Q: The target is a CBS domain-containing protein from Oscillospiraceae: MKVRDIMTNPAISVTGEDTVCEAARVMQAHNIGALPVVSEKNTVDGIVTDRDIVLRTVSRGKDACEMKVKDIMTTEVEKITPDTDIKDAVKRLGTDKIRRVPVIEKNELVGMLSIGDIATQSGFNAEIAEAICEISK

The starting binder is a nanobody, numbered sequentially along its chain: QVQLQESGGGLVQAGGSLRLSCAASGTSLSDLRMGWYRQAPGKERELVAGISITGSSYYADSVKSRFTISRDNAKNTVYLQMNSLKPEDTAVYYCAARELGIPRYAYWGQGTQVTVSS

Predicted complex (target, then binder):
Amino acid sequence: MKVRDIMTNPAISVTGEDTVCEAARVMQAHNIGALPVVSEKNTVDGIVTDRDIVLRTVSRGKDACEMKVKDIMTTEVEKITPDTDIKDAVKRLGTDKIRRVPVIEKNELVGMLSIGDIATQSGFNAEIAEAICEISK
Amino acid sequence: QVQLQESGGGLVQAGGSLRLSCAASGTSLSDLRMGWYRQAPGKERELVAGISITGSSYYADSVKSRFTISRDNAKNTVYLQMNSLKPEDTAVYYCAARELGIPRYAYWGQGTQVTVSS
Repeated sequence: MKVRDIMTNPAISVTGEDTVCEAARVMQAHNIGALPVVSEKNTVDGIVTDRDIVLRTVSRGKDACEMKVKDIMTTEVEKITPDTDIKDAVKRLGTDKIRRVPVIEKNELVGMLSIGDIATQSGFNAEIAEAICEISK
Repeated sequence: QVQLQESGGGLVQAGGSLRLSCAASGTSLSDLRMGWYRQAPGKERELVAGISITGSSYYADSVKSRFTISRDNAKNTVYLQMNSLKPEDTAVYYCAARELGIPRYAYWGQGTQVTVSS
């Protein structure tokens, strides 16, 4: 089973020119805590999280509706490919301590893989439990 | 179904001004990020200006300080004020909209021709 078989497609994403409050509205509307940040060419420039918003705008007293996502995003982004085997992807999530990872093909965003996506499949319970343990450390 | 309708294009002399309007129907613009694109003959379509759901704006370098995008959510309309027009601004201008969380502009007007004579 490959990442492409179970990944979320299309990925919900934002651009660097979107405001931070627009990103927060997307997070709320889709009940997700992390968004890939893409260019006009659909390349992944970064990732922005609800934690980033708290720590880089709200805690600093900044107006999220005047700040841009590119100003607070993380630019070192862990990525996988659609041809990655699911067991390897689960181990990668655990090792990298992340719950969601952008899926990239030819330098373009094609999907998003979460532990939740894998958990809806039978046959990976041991791998998921190990990954959650690693993320929680 | 979202429909966008541009108006206000036409022929203008260099140095002149035009105001484009984009009226939306089938949805409220208050939840959409809006933009103006243009396409000159033989060139790729390019983003000219964008505006967030709260009114924060963005401009291409080629039009910065000369063009102003604005929105009036009560009238469900977006505007592009174009001042100090140059022959290089001649193009078909398109109003475009996208949903938050989907960076690709999916809703487009039919376009309005702007021609700037020297």

A: Every structure and binding outcome here comes from computation, not measurement.

Q: The binder's Ser52, in CDR2, grazes target Thr19 and Glu22. Would p.Ser52Arg be predicted to help or hurt the interaction?

A: Hurt, badly. The mutant has no reliable docked position. Arginine could in principle pair with Glu22, but the space probably cannot hold so long a side chain.

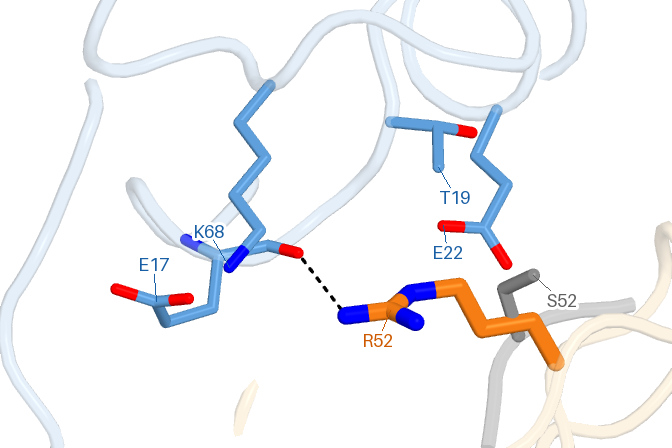
Close-up of p.Ser52Arg near target Thr19 and Glu22, with the old side chain gray, the new one orange and target residues blue. Here and below, any dashes link polar atoms that lie close in one sampled model; the description keeps to bonds found in a majority of the models.

Q: In CDR3, Gly101 makes a backbone-to-backbone hydrogen bond with target Ser13. Is p.Gly101Trp bad news for predicted binding?

A: Yes, very bad. No convincing complex emerges. Glycine lets two backbones approach closely, and a bulky indole may prevent that.

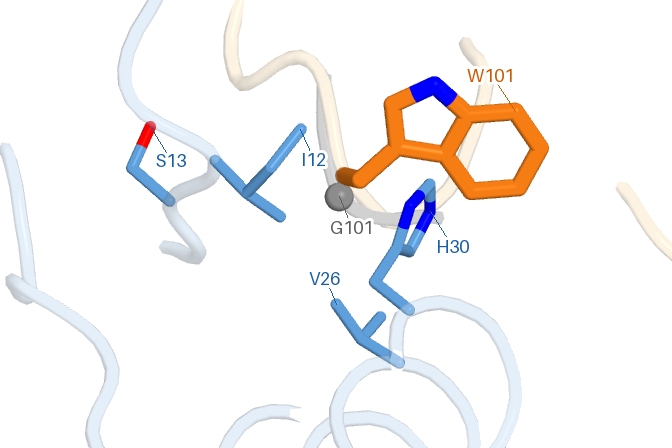
The p.Gly101Trp swap with target Ile12, Ser13, Val26 and His30.

Q: The binder's Pro103 rests against target Ser13, Val14, Thr15 and Val38. Is p.Pro103Thr expected to keep, gain or lose binding?

A: Likely to keep it. Threonine covers the same residues, suggesting that a compact side chain can serve without proline's ring. With no clear gain, proline stays.

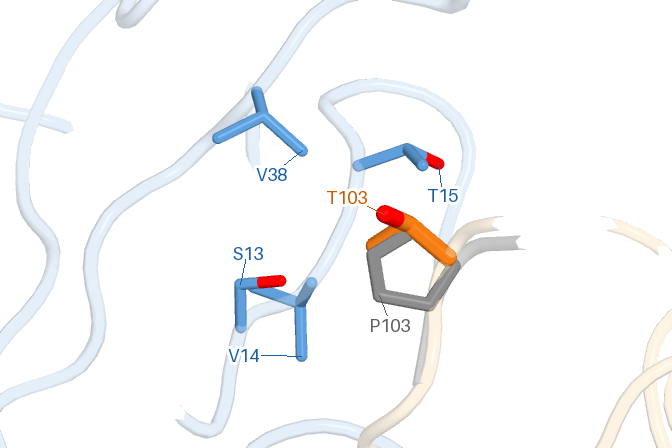
The p.Pro103Thr swap with target Ser13, Val14, Thr15 and Val38.

Q: Next door, Ile102 only brushes target Ser13. What is the expected outcome of p.Ile102Tyr relative to the template, the best design so far?

A: Likely improved. Tyrosine lies against target Ile12 and the helix residue His30, its broad ring apparently covering surface that isoleucine misses. The swap joins the template.

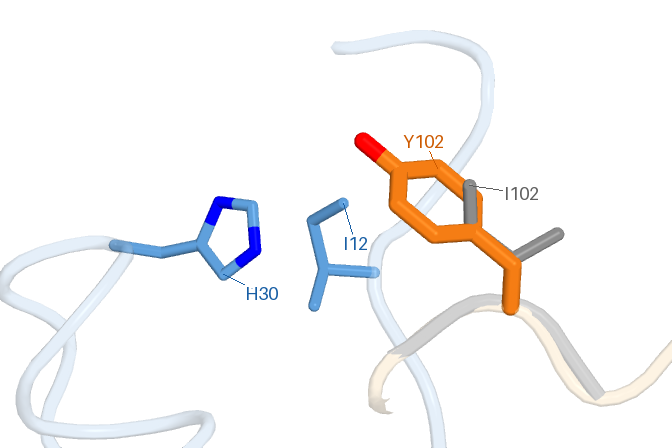
The p.Ile102Tyr swap with target Ile12 and His30.

Q: Arg33, in CDR1, forms salt bridges with target Asp18 and Glu22, packs against Asp18 and hydrogen-bonds to the Glu17 backbone. Would p.Arg33Asn help or hurt in the model?

A: Hurt, severely. Asparagine only skims the two acids, probably being too short and lacking the charge to hold them. A new hydrogen bond from binder Ser52 to Glu22 does not compensate.

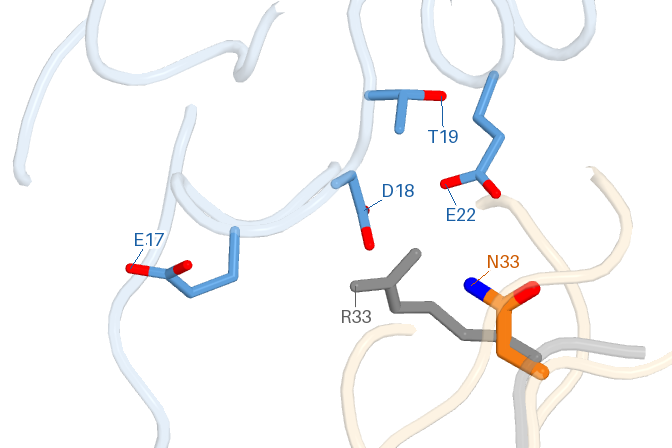
The p.Arg33Asn swap with target Glu17, Asp18 and Glu22.

Q: Back at Gly101, with its backbone bond to target Ser13, is p.Gly101Leu bad news for modelled binding?

A: Yes, the drop is steep, and the binder's placement becomes uncertain. Leucine is smaller than tryptophan but apparently still too large here.

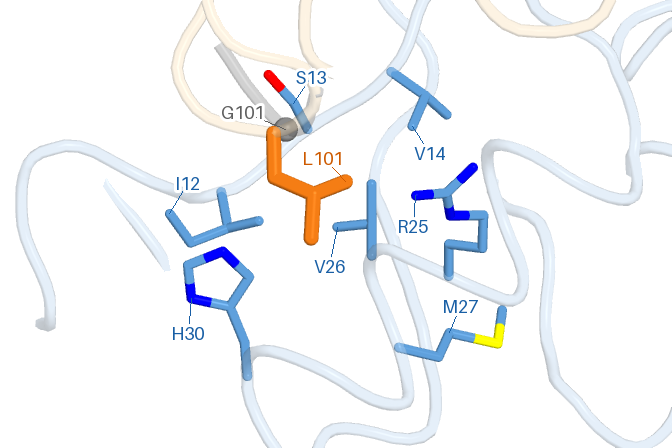
The p.Gly101Leu mutant laid onto the earlier design's pose, with target Ser13, Val26 and His30.

Q: Ser56, in CDR2, hydrogen-bonds to the backbone of target Cys65. Should we expect p.Ser56Val to keep, gain or lose binding?

A: Likely to gain. Valine gives up that bond and nestles against target Thr19 and Glu66. Covering their carbon atoms may be worth more than a polar bond that water can also supply. The template now carries p.Ser56Val/p.Ile102Tyr.

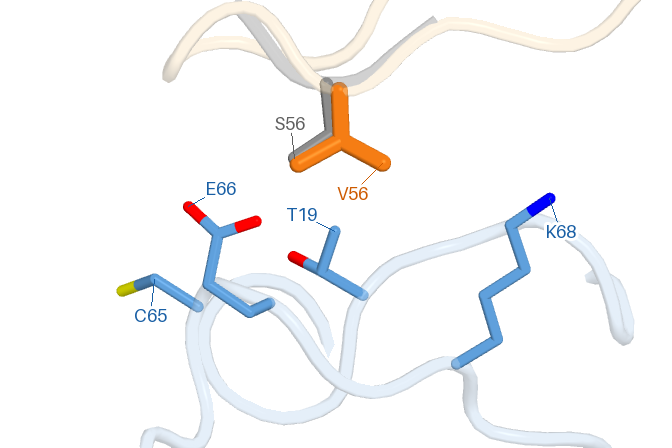
The p.Ser56Val swap with target Thr19, Cys65 and Glu66.

Q: The binder's Arg33 engages target Glu17, Asp18 and Glu22. How is p.Arg33Tyr expected to compare with the template?

A: Likely much impaired, with no dependable binding pose. Tyrosine has more reach than asparagine but is also neutral, so this acidic patch seems to need a positive partner.

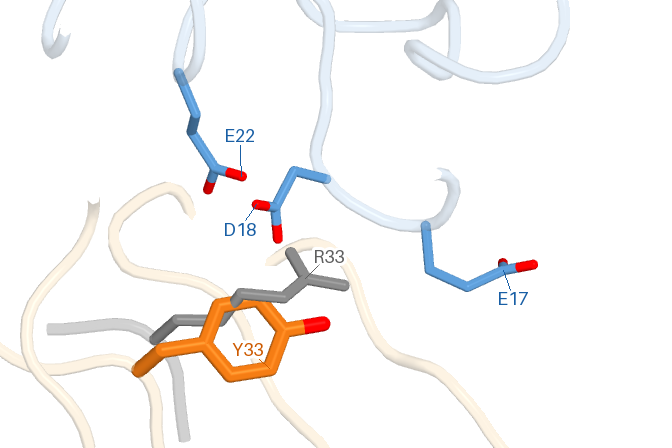
The p.Arg33Tyr swap with target Glu17, Asp18 and Glu22.

Q: Would p.Gly101Ile, where the binder's backbone meets target Ser13, be predicted to help or hurt?

A: Hurt, greatly. The complex cannot be placed with confidence. Isoleucine branches right beside the backbone, which may both crowd the target and restrict the loop's shape.

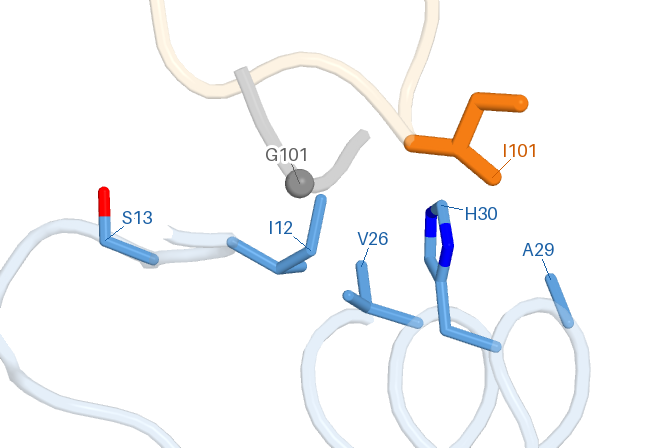
The p.Gly101Ile swap with target Ser13, Val26 and His30.

Q: Arg98, in CDR3, makes a salt bridge with target Asp18. Is p.Arg98Lys bad news for computed binding?

A: Yes, very, even though the charge is retained. Lysine makes only glancing contact with target Thr15 and Asp18, and binder Pro103 loses its hold on Ser13, Val14 and Thr15. Arginine's reach and flat, multi-point hydrogen-bonding tip probably matter too.

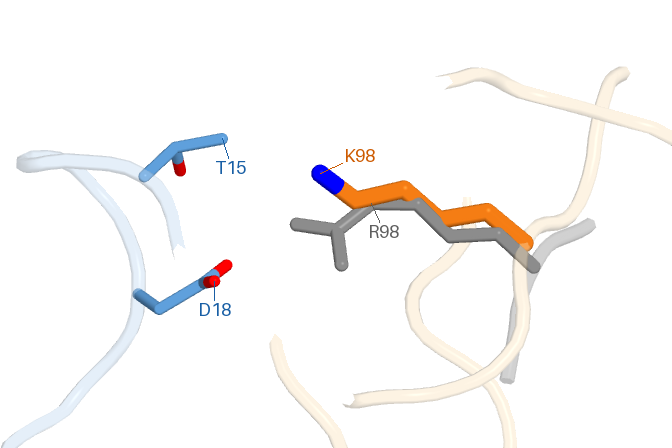
The p.Arg98Lys swap with target Thr15 and Asp18.

Q: With p.Arg98Phe at that same bridge to target Asp18, is the mutant expected to keep, gain or lose binding?

A: Likely to lose a great deal. No trustworthy pose appears. A nonpolar ring offers bulk but presumably nothing to satisfy the carboxylate.

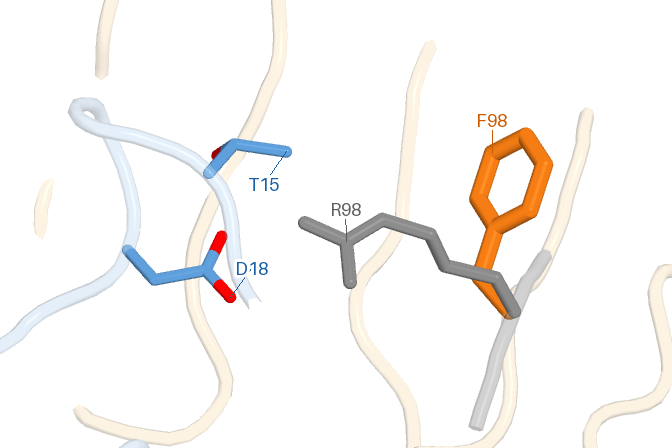
The p.Arg98Phe mutant laid onto the earlier design's pose, with target Thr15 and Asp18.

Q: The binder's Ser52 lightly touches target Thr19 and Glu22. What is expected of p.Ser52Trp against the template?

A: Likely far weaker binding, without a settled pose. Tryptophan and arginine differ in chemistry but share large size, which points to a shortage of room.

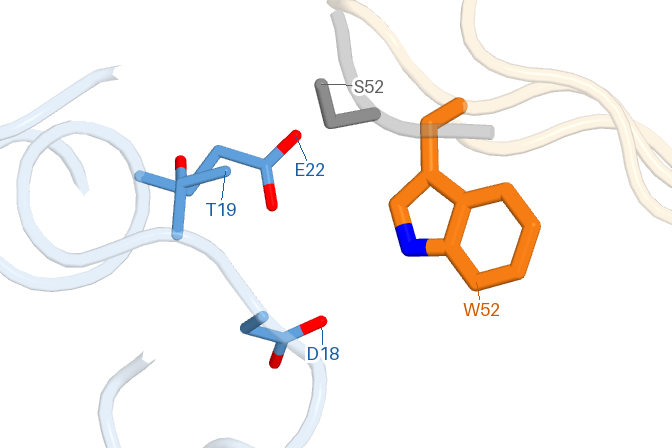
The p.Ser52Trp swap with target Asp18, Thr19 and Glu22.

Q: Would p.Arg98Ser, replacing the binder's salt-bridge partner for target Asp18, help or hurt the predicted interaction?

A: Hurt, heavily. Serine makes no lasting target contact. Binder Asp31 and Arg33 lose their salt bridges to Arg25 and Glu22 respectively, and Ile53 stops packing against Glu22. Binder Ser52 gains a hydrogen bond to Glu22 and Leu100 reaches target Val26, suggesting that the nanobody shifts without its anchor.

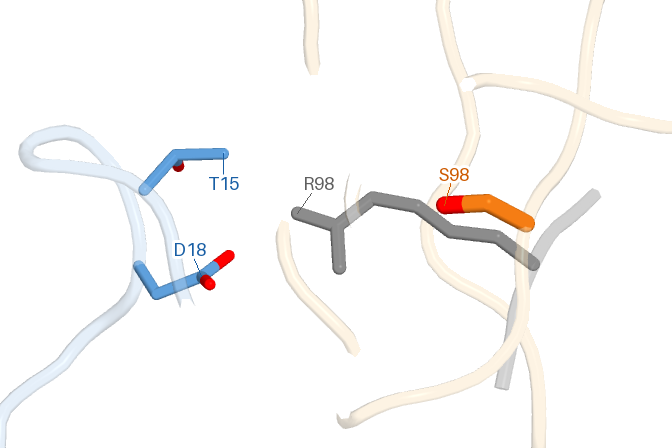
The p.Arg98Ser swap with target Thr15 and Asp18.

Q: Tyr58, in CDR2, leans on target Glu17. Is p.Tyr58Asn bad news for predicted binding?

A: No, it's good news, and the template takes it on. Asparagine leans on Glu17 too, so the contacts don't explain the gain. A smaller polar group may simply sit more comfortably beside this charged loop residue.

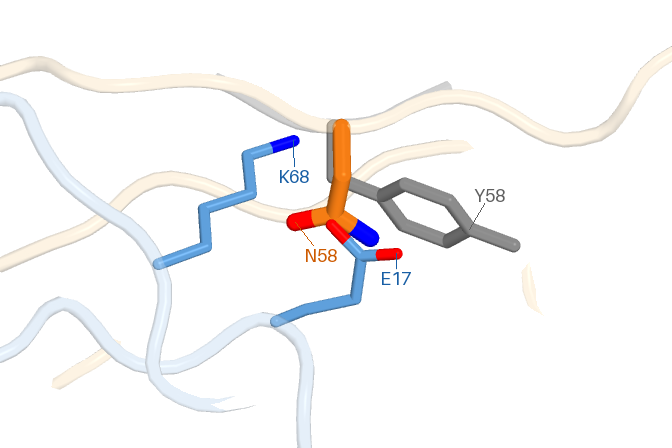
The p.Tyr58Asn swap with target Glu17 and Lys68.

Q: Is p.Arg98Asn, at the binder's link to target Asp18, expected to keep, gain or lose binding?

A: Likely to lose much of it. Asparagine finds no stable partner, and binder Arg33 loses its Glu17 hydrogen bond, Asp18 packing and Glu22 salt bridge. New contacts from binder Val56 to Lys68 and Leu100 to Val26 fall short. The two arginines appear to work together.

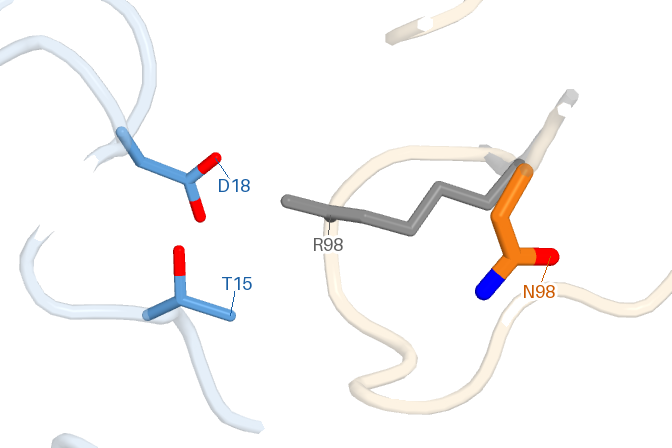
The p.Arg98Asn swap with target Thr15 and Asp18.

Q: What is the expected outcome of p.Arg98Gly, which removes the side chain that pairs with target Asp18?

A: Likely far below the template. Glycine has no consistent target contact, and binder Arg33 suffers the same losses as with asparagine. Binder Thr54 gains a backbone hydrogen bond to Glu22 and Leu100 meets Val26, again suggesting a shifted fit.

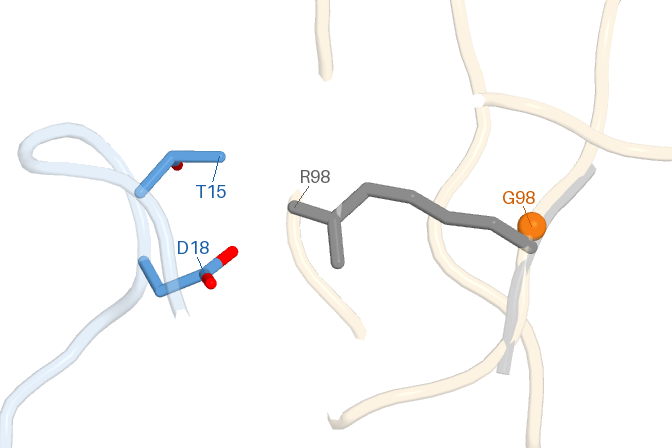
The p.Arg98Gly swap with target Thr15 and Asp18.

Q: The binder's Gly101 bonds through its backbone to target Ser13. Would p.Gly101Arg help or hurt, as modelled?

A: Hurt, sharply. The backbone bond survives, but binder Tyr102 comes off Ile12, and Pro103 off Ser13 and Val14. Even a flexible side chain seems to pry the neighbouring residues away.

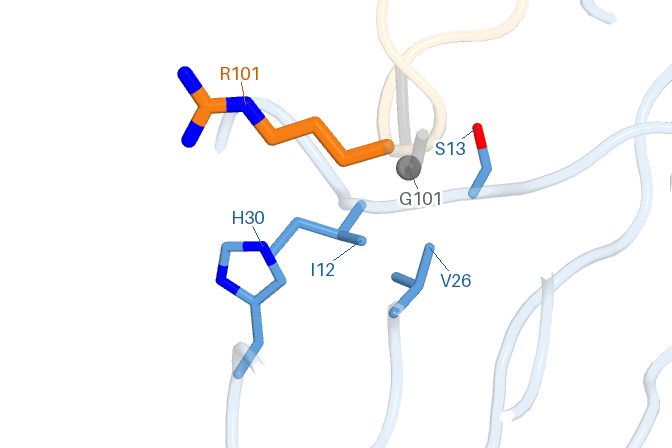
The p.Gly101Arg swap with target Ile12, Ser13, Val26 and His30.

Q: Which design comes out best overall?

A: The one carrying p.Ser56Val/p.Tyr58Asn/p.Ile102Tyr, with a confidently modelled interface and far better predicted binding than the start: QVQLQESGGGLVQAGGSLRLSCAASGTSLSDLRMGWYRQAPGKERELVAGISITGVSNYADSVKSRFTISRDNAKNTVYLQMNSLKPEDTAVYYCAARELGYPRYAYWGQGTQVTVSS

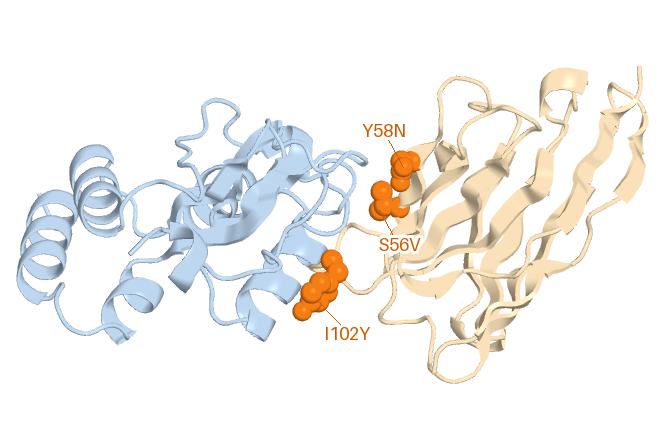
The whole final complex, with the target pale blue, the binder pale orange and side chains that differ from the start as orange spheres.

Q: What does this target want from a binder?

A: The predictions favor arginines at binder positions 33 and 98, meeting the target's acidic patch: both pair with Asp18, and Arg33 also holds Glu22 and the Glu17 backbone. They favor glycine at 101 against target Ser13, followed by tyrosine at 102 on Ile12 and a compact proline or threonine at 103 over Ser13 to Thr15 and Val38. In CDR2 they favor the small serine at 52, nonpolar valine at 56 against target Thr19 and Glu66, and asparagine over tyrosine at 58 beside Glu17.

Binder Ile53 and Leu100 also pack against the target helix at Glu22 and Arg25, while Tyr37, Thr54 and Ser57 contact Glu40, Cys65 and Lys68 respectively, though no swaps test these positions. The predictions argue against adding bulk at 52 or 101, putting neutral residues at 33 or 98, and treating lysine as a stand-in for Arg98.